# Editing a nanobody against an AraC-type arabinose-binding domain

The target was an AraC-type arabinose-binding/dimerisation domain-containing protein, possibly just one domain of it.

Target sequence: MKFYKIDQSVDVVETPVEERGRLIRHLHLAKGKEIPEHKADALVTVVCLEGKVNFTALGETVQMLPGTFLTMEPNELHSLYGVEESHVLVIQQLIY

Starting nanobody, numbered sequentially along the chain: EVQLVESGGGLVQAGGSLRLSCVASGITISGNTMAWYRQPPGNERDWVATIERYGTEYADSVKGRFTVSRDNAKNTLYLQMNSLEPEDTATYYCWDFENLIWGQGTLVTVSS

Backbone model:
């Protein structure tokens, strides 16, 4: 068992887990900043830890608040926009 | 100051090739997730390709024709564009996912 705490002072991104087909990123998204549209060849889970993020995929936008999460299938185009200063956890799992 | 500067754009005939460069300064891009985007005239900025530690991803419209790569010694991201089509005409931008910074863009014009 490995125990983690996010570093709220991280400038932009940290990657506490990167092993065995699992990637866990903590994203510090400043108010008004975006992660432009892209995709990944992985199962993706996105968790809003703090703030407010507009998450857009497949022509739909959801507003993520603390305690909300979503999942995506591989290769879905998506983007994020920080409505407020936000902390987001992004979990990617490679599929085989 | 952190900067991404694209170059290598220009006018090319359909079927031709170009290689774009994105030189980074103020940061080291080795191991960073980096991407290319393009903005066709009068349109939104579209994703083209991503390079990360574990591999690359491409938009369906460019797969098989474009290749993203990097040279860590030169701190430079590349986009090799082959079999160019008029629909590839756009301003091409590089993006650093780790620093959330855009380059200034380089124009590619593909004539029929």
């Amino acid at each position: 068992m490995k125990f983690y705490k996010i570093d709220q002072s991280v400038d932009v991104v940290e990657t506490p887990v990167e092993e065995r087909g699992r990637l866990i990123r903590h994203l510090h998204l400043a108010k008004g900043k975006e992660i432009p549209e892209h995709k990944a060849d992985a199962l993706v889970t996105v968790v809003c830890l703090e703030g407010k993020v507009n998450f857009t995929a497949l022509g739909e936008t959801v507003q993520m608040l603390p305690g909300t999460f979503l999942t995506m299938e591989p290769n879905e185009l998506h983007s994020l926009y920080g409505v407020e200063e936000s902390h987001v956890l992004v979990i990617q799992q490679l599929i085989y | 100051e952190v900067q991404l500067v694209e170059s290598g754009g220009g006018l090319v005939q359909a079927g031709g090739s170009l290689r774009l460069s994105c030189v980074a300064s103020g940061i080291t891009i080795s191991g960073n997730t980096m991407a290319w985007y393009r903005q066709p005239p009068g349109n939104e900025r579209d994703w083209v390709a991503t390079i990360e530690r574990y591999g690359t991803e491409y938009a369906d419209s460019v797969k098989g024709r474009f290749t993203v790569s990097r040279d860590n010694a030169k701190n430079t991201l590349y986009l090799q564009m082959n079999s160019l089509e008029p629909e590839d005409t756009a301003t091409y931008y590089c993006w650093d996912f780790e620093n959330l910074i855009w380059g200034q863009g380089t124009l590619v014009t593909v004539s029929s």

All structures and effects on binding below are computed predictions, best read as informed guesses, and none was measured.

## E57D and F97V

There was reason to expect that E57D with F97V would bind more weakly than the parent sequence, meaning the best design so far. The binder's E57, in CDR2, had sat near the like-charged target D41, while F97, in CDR3, had rested against target I35 and H38. Aspartate kept the negative charge and valine gave up the ring. The mutant could not be placed reliably, so neither edit could be blamed alone, and both were dropped.

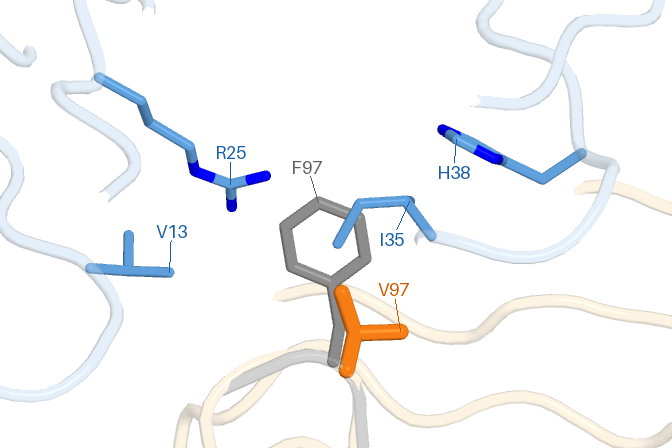
F97V laid onto the earlier design's pose near target V13, R25, I35 and H38, with the old side chain gray, the new one orange and target residues blue. These views use one predicted model apiece and draw its polar contacts as dashes; some don't hold up in repeat predictions, and the text doesn't count them.

## G31R and E52W

Scoring G31R with E52W suggested much better binding. In CDR1, G31 had made no lasting contact, whereas arginine formed a salt bridge with target E18. In CDR2, E52 had only grazed target R25, whereas tryptophan lay against target L23, A40, Q92 and L94. The binder's L100 also gained packing and a backbone hydrogen bond with target K33.

A new charge pair and a large ring on a mostly nonpolar patch were both plausible contributors, though their shares could not be separated. This mutant became the parent sequence.

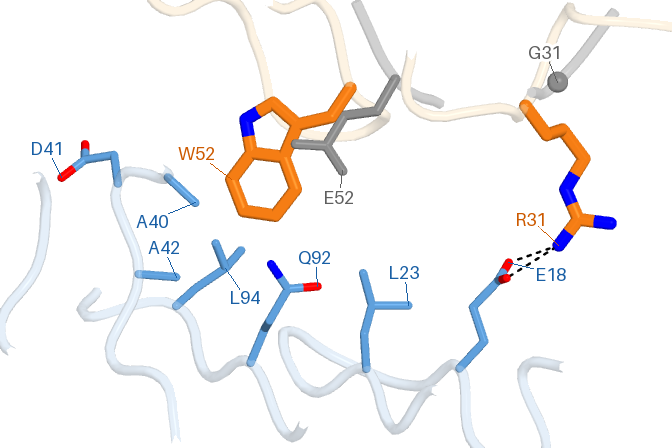
G31R and E52W with target E18, L23, A40, Q92 and L94.

## Y58N and W95Q

Y58N and W95Q, when placed in the parent sequence, shifted predicted binding very unfavorably. Y58 in CDR2 had only brushed target K39, but W95 in CDR3 had covered target P36. Aromatic rings pair well with proline, so losing the tryptophan was the likelier cause. That remained an inference, since the edits came together and gave no trustworthy complex. Neither was kept.

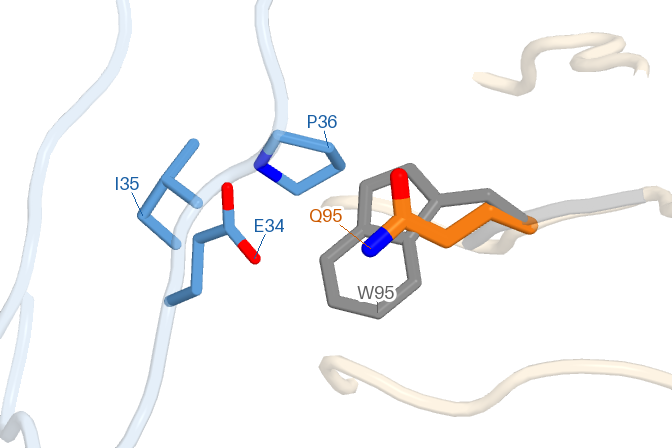
W95Q laid onto the earlier design's pose beside target E34, I35 and P36.

## R31Y

For R31Y, the predicted verdict was a loss. Arginine's salt bridge to target E18 disappeared, tyrosine found no stable contact in its place, and the binder's W52 lost touch with target A40. This single edit suggested that the positive charge at position 31 was useful and that bulk alone could not replace it. R31 stayed.

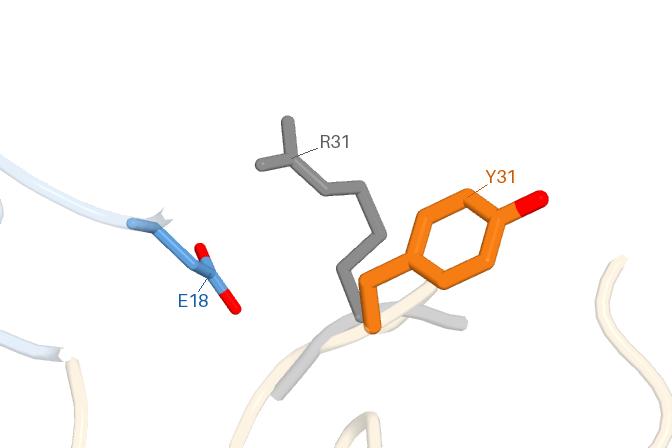
R31Y beside target E18.

## L100F

L100F was expected to weaken binding. Leucine at this CDR3 position had nestled against target V12, V13, K33 and I35, with a backbone hydrogen bond to K33. Phenylalanine kept V12, V13 and I35 and reached target L29, but lost both interactions with K33. The larger ring may have displaced the loop enough to break the hydrogen bond. L100 was retained.

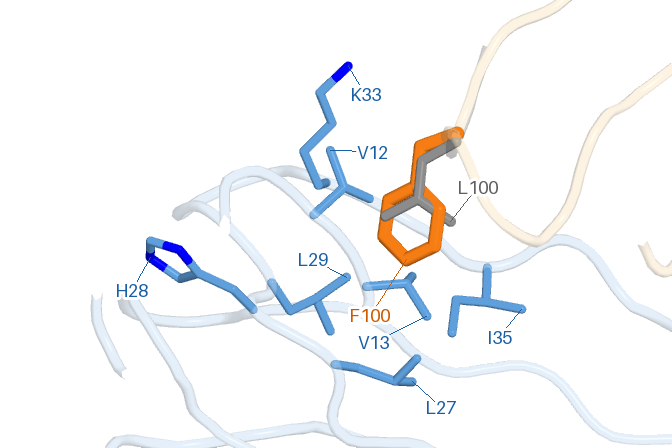
L100F among target V12, V13, L29, K33 and I35.

## W52E and E57D

Scoring W52E with E57D suggested poorer binding. Returning to glutamate at position 52 erased the tryptophan's contacts with target L23, A40, Q92 and L94. In the parent sequence, E57 had lain against target A40 and D41 and hydrogen-bonded to the D41 backbone, despite the like charges. D57 traded these for a salt bridge with target K39, and the binder's L100 lost its packing on target K33.

The new charge pair apparently could not pay for the lost contacts, and the parent sequence stood.

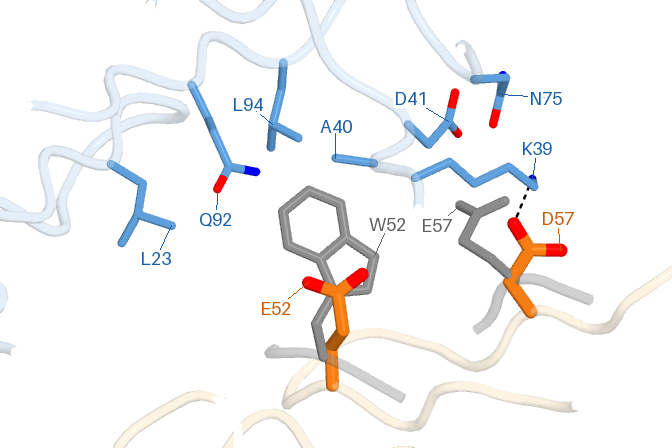
W52E and E57D with target L23, K39, A40, D41, Q92 and L94.

## L100V

Placing L100V in the parent sequence shifted predicted binding sharply for the worse. No reliable binding arrangement emerged. Valine is shorter than leucine and branches next to the backbone, so it may have been unable to span target V12, V13, K33 and I35. With both a larger and a smaller hydrophobic residue faring worse, the site seemed to select for shape. Leucine stayed.

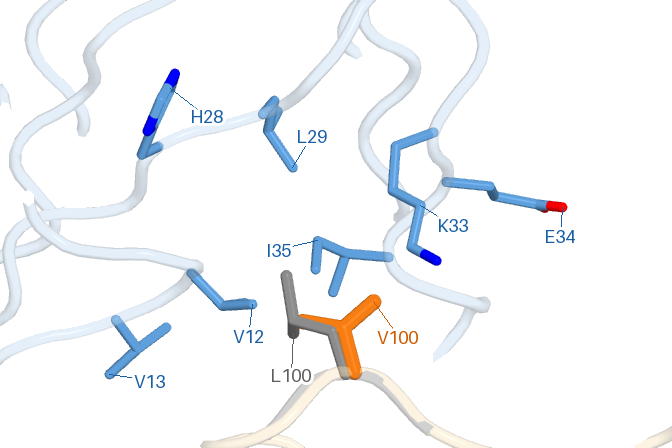
L100V near target V12, V13, K33 and I35.

## R53K and E57R

The computed verdict on R53K with E57R was a large loss. R53 in CDR2 had both leaned on target E18 and formed a salt bridge with it, and lysine preserved that positive charge. Arginine at position 57 looked, on charge alone, like a good partner for target D41. Yet the mutant had no dependable pose, leaving no contacts to explain the result. Both edits were discarded.

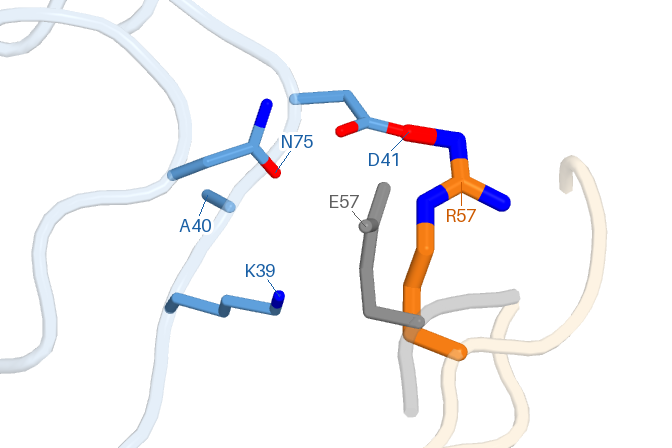
E57R near target K39, A40, D41 and N75.

## E57D and Y58R

There was reason to expect much weaker binding from E57D with Y58R. D57 again formed a salt bridge with target K39 at the expense of E57's contacts with target A40 and D41. R58, like the tyrosine before it, hardly met K39, and the binder's W52 lost A40. An added positive charge near a lysine may have hurt, but the contacts did not fully explain so large a drop. Neither edit went forward.

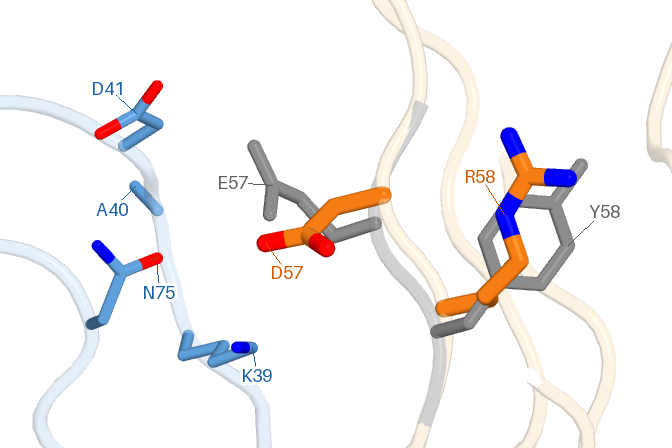
E57D and Y58R near target K39, A40 and D41.

## F97H and L100N

Scoring F97H with L100N pointed to far poorer binding. F97 and L100 had both touched target I35, with F97 extending to H38 and L100 to V12, V13 and K33. Histidine and asparagine are more polar and costlier to bury, which probably suited this largely hydrophobic surface badly. The complex was too uncertain to show which mattered more, and the pair was dropped.

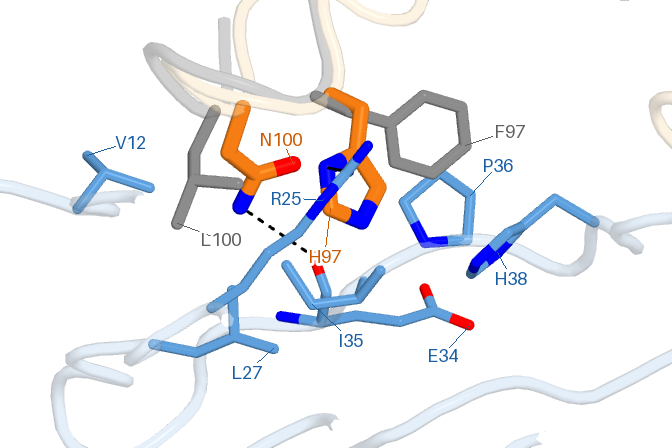
F97H and L100N near target V12, I35, P36 and H38.

## R31Y and E98Q

R31Y and E98Q, introduced together, moved predicted binding strongly in the unfavorable direction. They removed the charges behind two salt bridges, from R31 to target E18 and from E98, in CDR3, to target R25. No credible pose remained. R31Y alone had cost less, which suggested that neutralizing E98 added to the damage, even with a side chain of nearly the same shape. Both charges were kept.

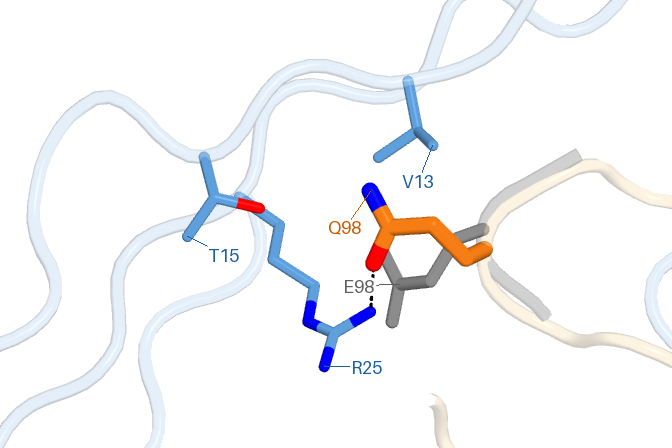
E98Q near target V13, T15 and R25.

## R53F and E57R

For R53F with E57R, the predicted verdict was a heavy loss. Phenylalanine could not preserve R53's salt bridge to target E18, and arginine replaced the glutamate that had lain against target A40 and D41. The mutant could not be positioned with confidence. E57R had now appeared in two such mutants, making it a suspect, although it was never tested alone. The parent sequence was unchanged.

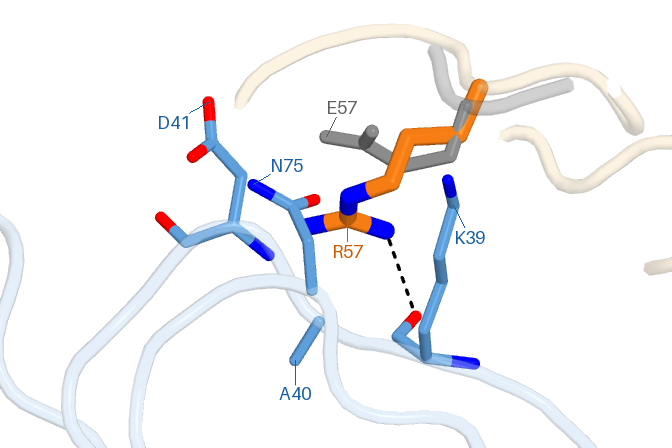
E57R beside target K39, A40, D41 and N75.

## E98Y

E98Y was expected to make binding much weaker. Tyrosine removed the carboxylate that had paired with target R25, and no convincing complex was found. As a single edit, it showed that the predictions were sensitive to position 98 itself. Lost charge and added bulk could both have contributed, though the earlier E98Q mutant pointed toward charge. E98 was retained.

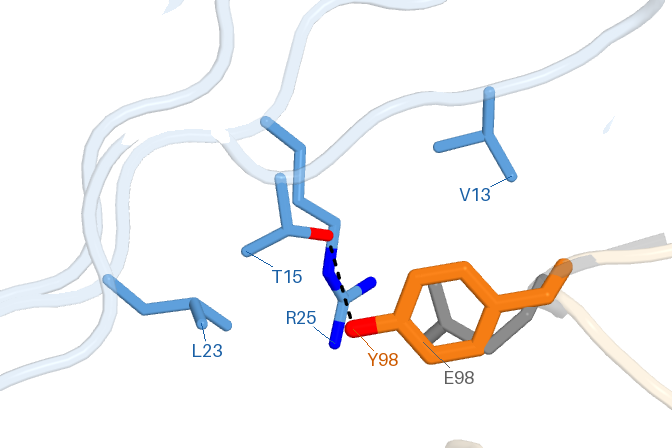
E98Y near target V13, T15, L23 and R25.

## F97I

Scoring F97I suggested much poorer binding. Isoleucine remained hydrophobic but lacked the flat ring that had met target I35 and H38, and the mutant's placement was unreliable. Hydrophobicity alone therefore seemed insufficient here. A need for phenylalanine's size and shape would also fit the earlier valine and histidine mutants. F97 stayed.

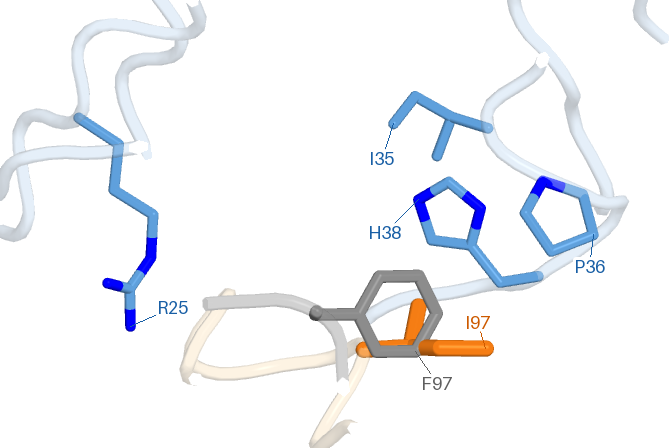
F97I near target R25, I35, P36 and H38.

## R53I

R53I, when placed in the parent sequence, shifted predicted binding favorably. Isoleucine gave up the salt bridge with target E18 but still lay against that residue and added contact with target L23. The binder's Y54 gained a hydrogen bond to the backbone of target G21, while W52 lost A40.

With R31 already paired to E18, a second arginine may have been worth less than compact nonpolar packing. The earlier R53F mutant did not contradict this, since it had a bulkier side chain and also carried E57R. R53I was carried forward.

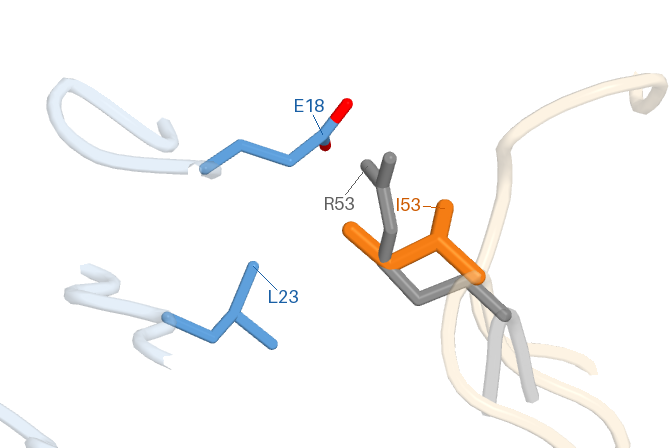
R53I with target E18 and L23.

## F97L and E98D

The modelled verdict on F97L with E98D was a loss. L97 touched target R25 instead of I35 and H38. E98 had made a salt bridge to R25 and a hydrogen bond to target T15, but the shorter aspartate only skimmed them and nearby V12 and V13. The binder's Y37 also lost packing on target E37, and L100 lost both interactions with target K33.

Two conservative edits thus seemed to loosen the CDR3 contacts, probably because reach mattered as well as chemical class. Neither was adopted.

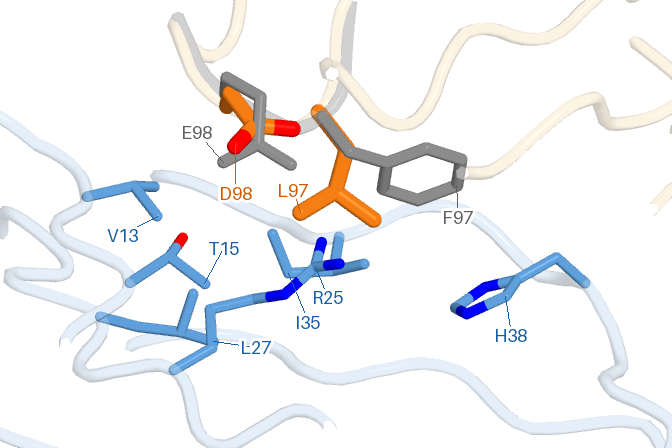
F97L and E98D with target V13, T15, R25, I35 and H38.

## E57L and N99V

There was reason to expect that E57L with N99V would strengthen binding. Leucine kept the packing on target A40 and D41 without placing a negative charge beside D41. In CDR3, V99 only grazed target V12, as asparagine had. The binder's Y54 gained contact with target L23, and F97 gained a backbone hydrogen bond to target R25, while T33 lost its hydrogen bond to R25.

Relief of charge repulsion was the simplest explanation, but a contribution from N99V could not be excluded. Both edits were kept.

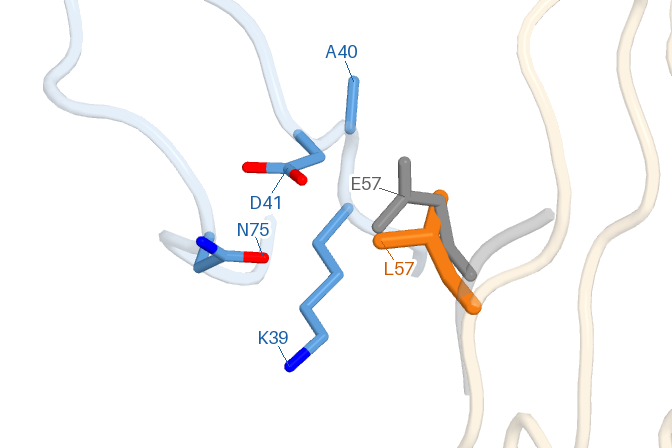
E57L near target K39, A40, D41 and N75.

## The final design and what the predictions favored

The best design carried G31R, E52W, R53I, E57L and N99V. It had a confidently modelled interface and was predicted to bind far better than the starting nanobody.

Final sequence: EVQLVESGGGLVQAGGSLRLSCVASGITISRNTMAWYRQPPGNERDWVATIWIYGTLYADSVKGRFTVSRDNAKNTLYLQMNSLEPEDTATYYCWDFEVLIWGQGTLVTVSS

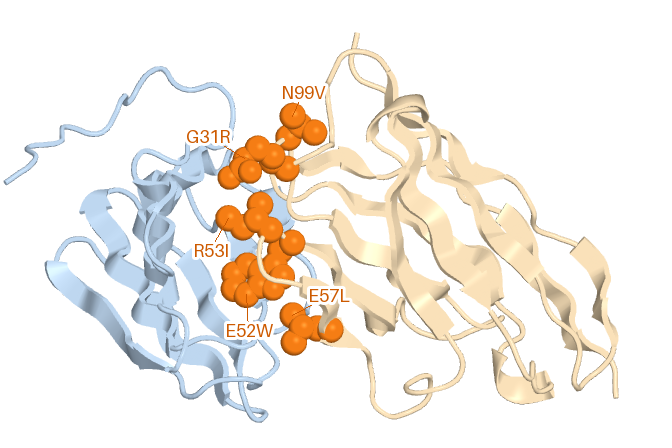
The whole final complex, with the target pale blue, the binder pale orange and side chains that differ from the start shown as orange spheres.

The predictions favored two charged anchors on the binder: arginine at 31 for target E18, and full-length glutamate at 98 for target R25. In CDR2 they favored mostly nonpolar packing, with W52, I53 and Y54 gathered around target L23 and L94, and an uncharged leucine at 57 against target A40 and D41.

In CDR3, shape appeared decisive. F97 suited target I35 and H38, while L100 fitted V12, V13 and I35 and kept its backbone bond to K33. Aromatic residues completed the interface, with the binder's Y37, W95 and W102 on target P36, and W47 on target H38, K39 and L77. Of these four, only W95 was ever edited, and never alone.

The predictions argued against shrinking F97, resizing L100, removing the charge at 31 or 98, and putting polar residues on the hydrophobic patches. Aspartate and arginine at 57 also fared poorly, though always alongside another edit. An extra salt bridge was no guarantee of better predicted binding when it came at the cost of close packing.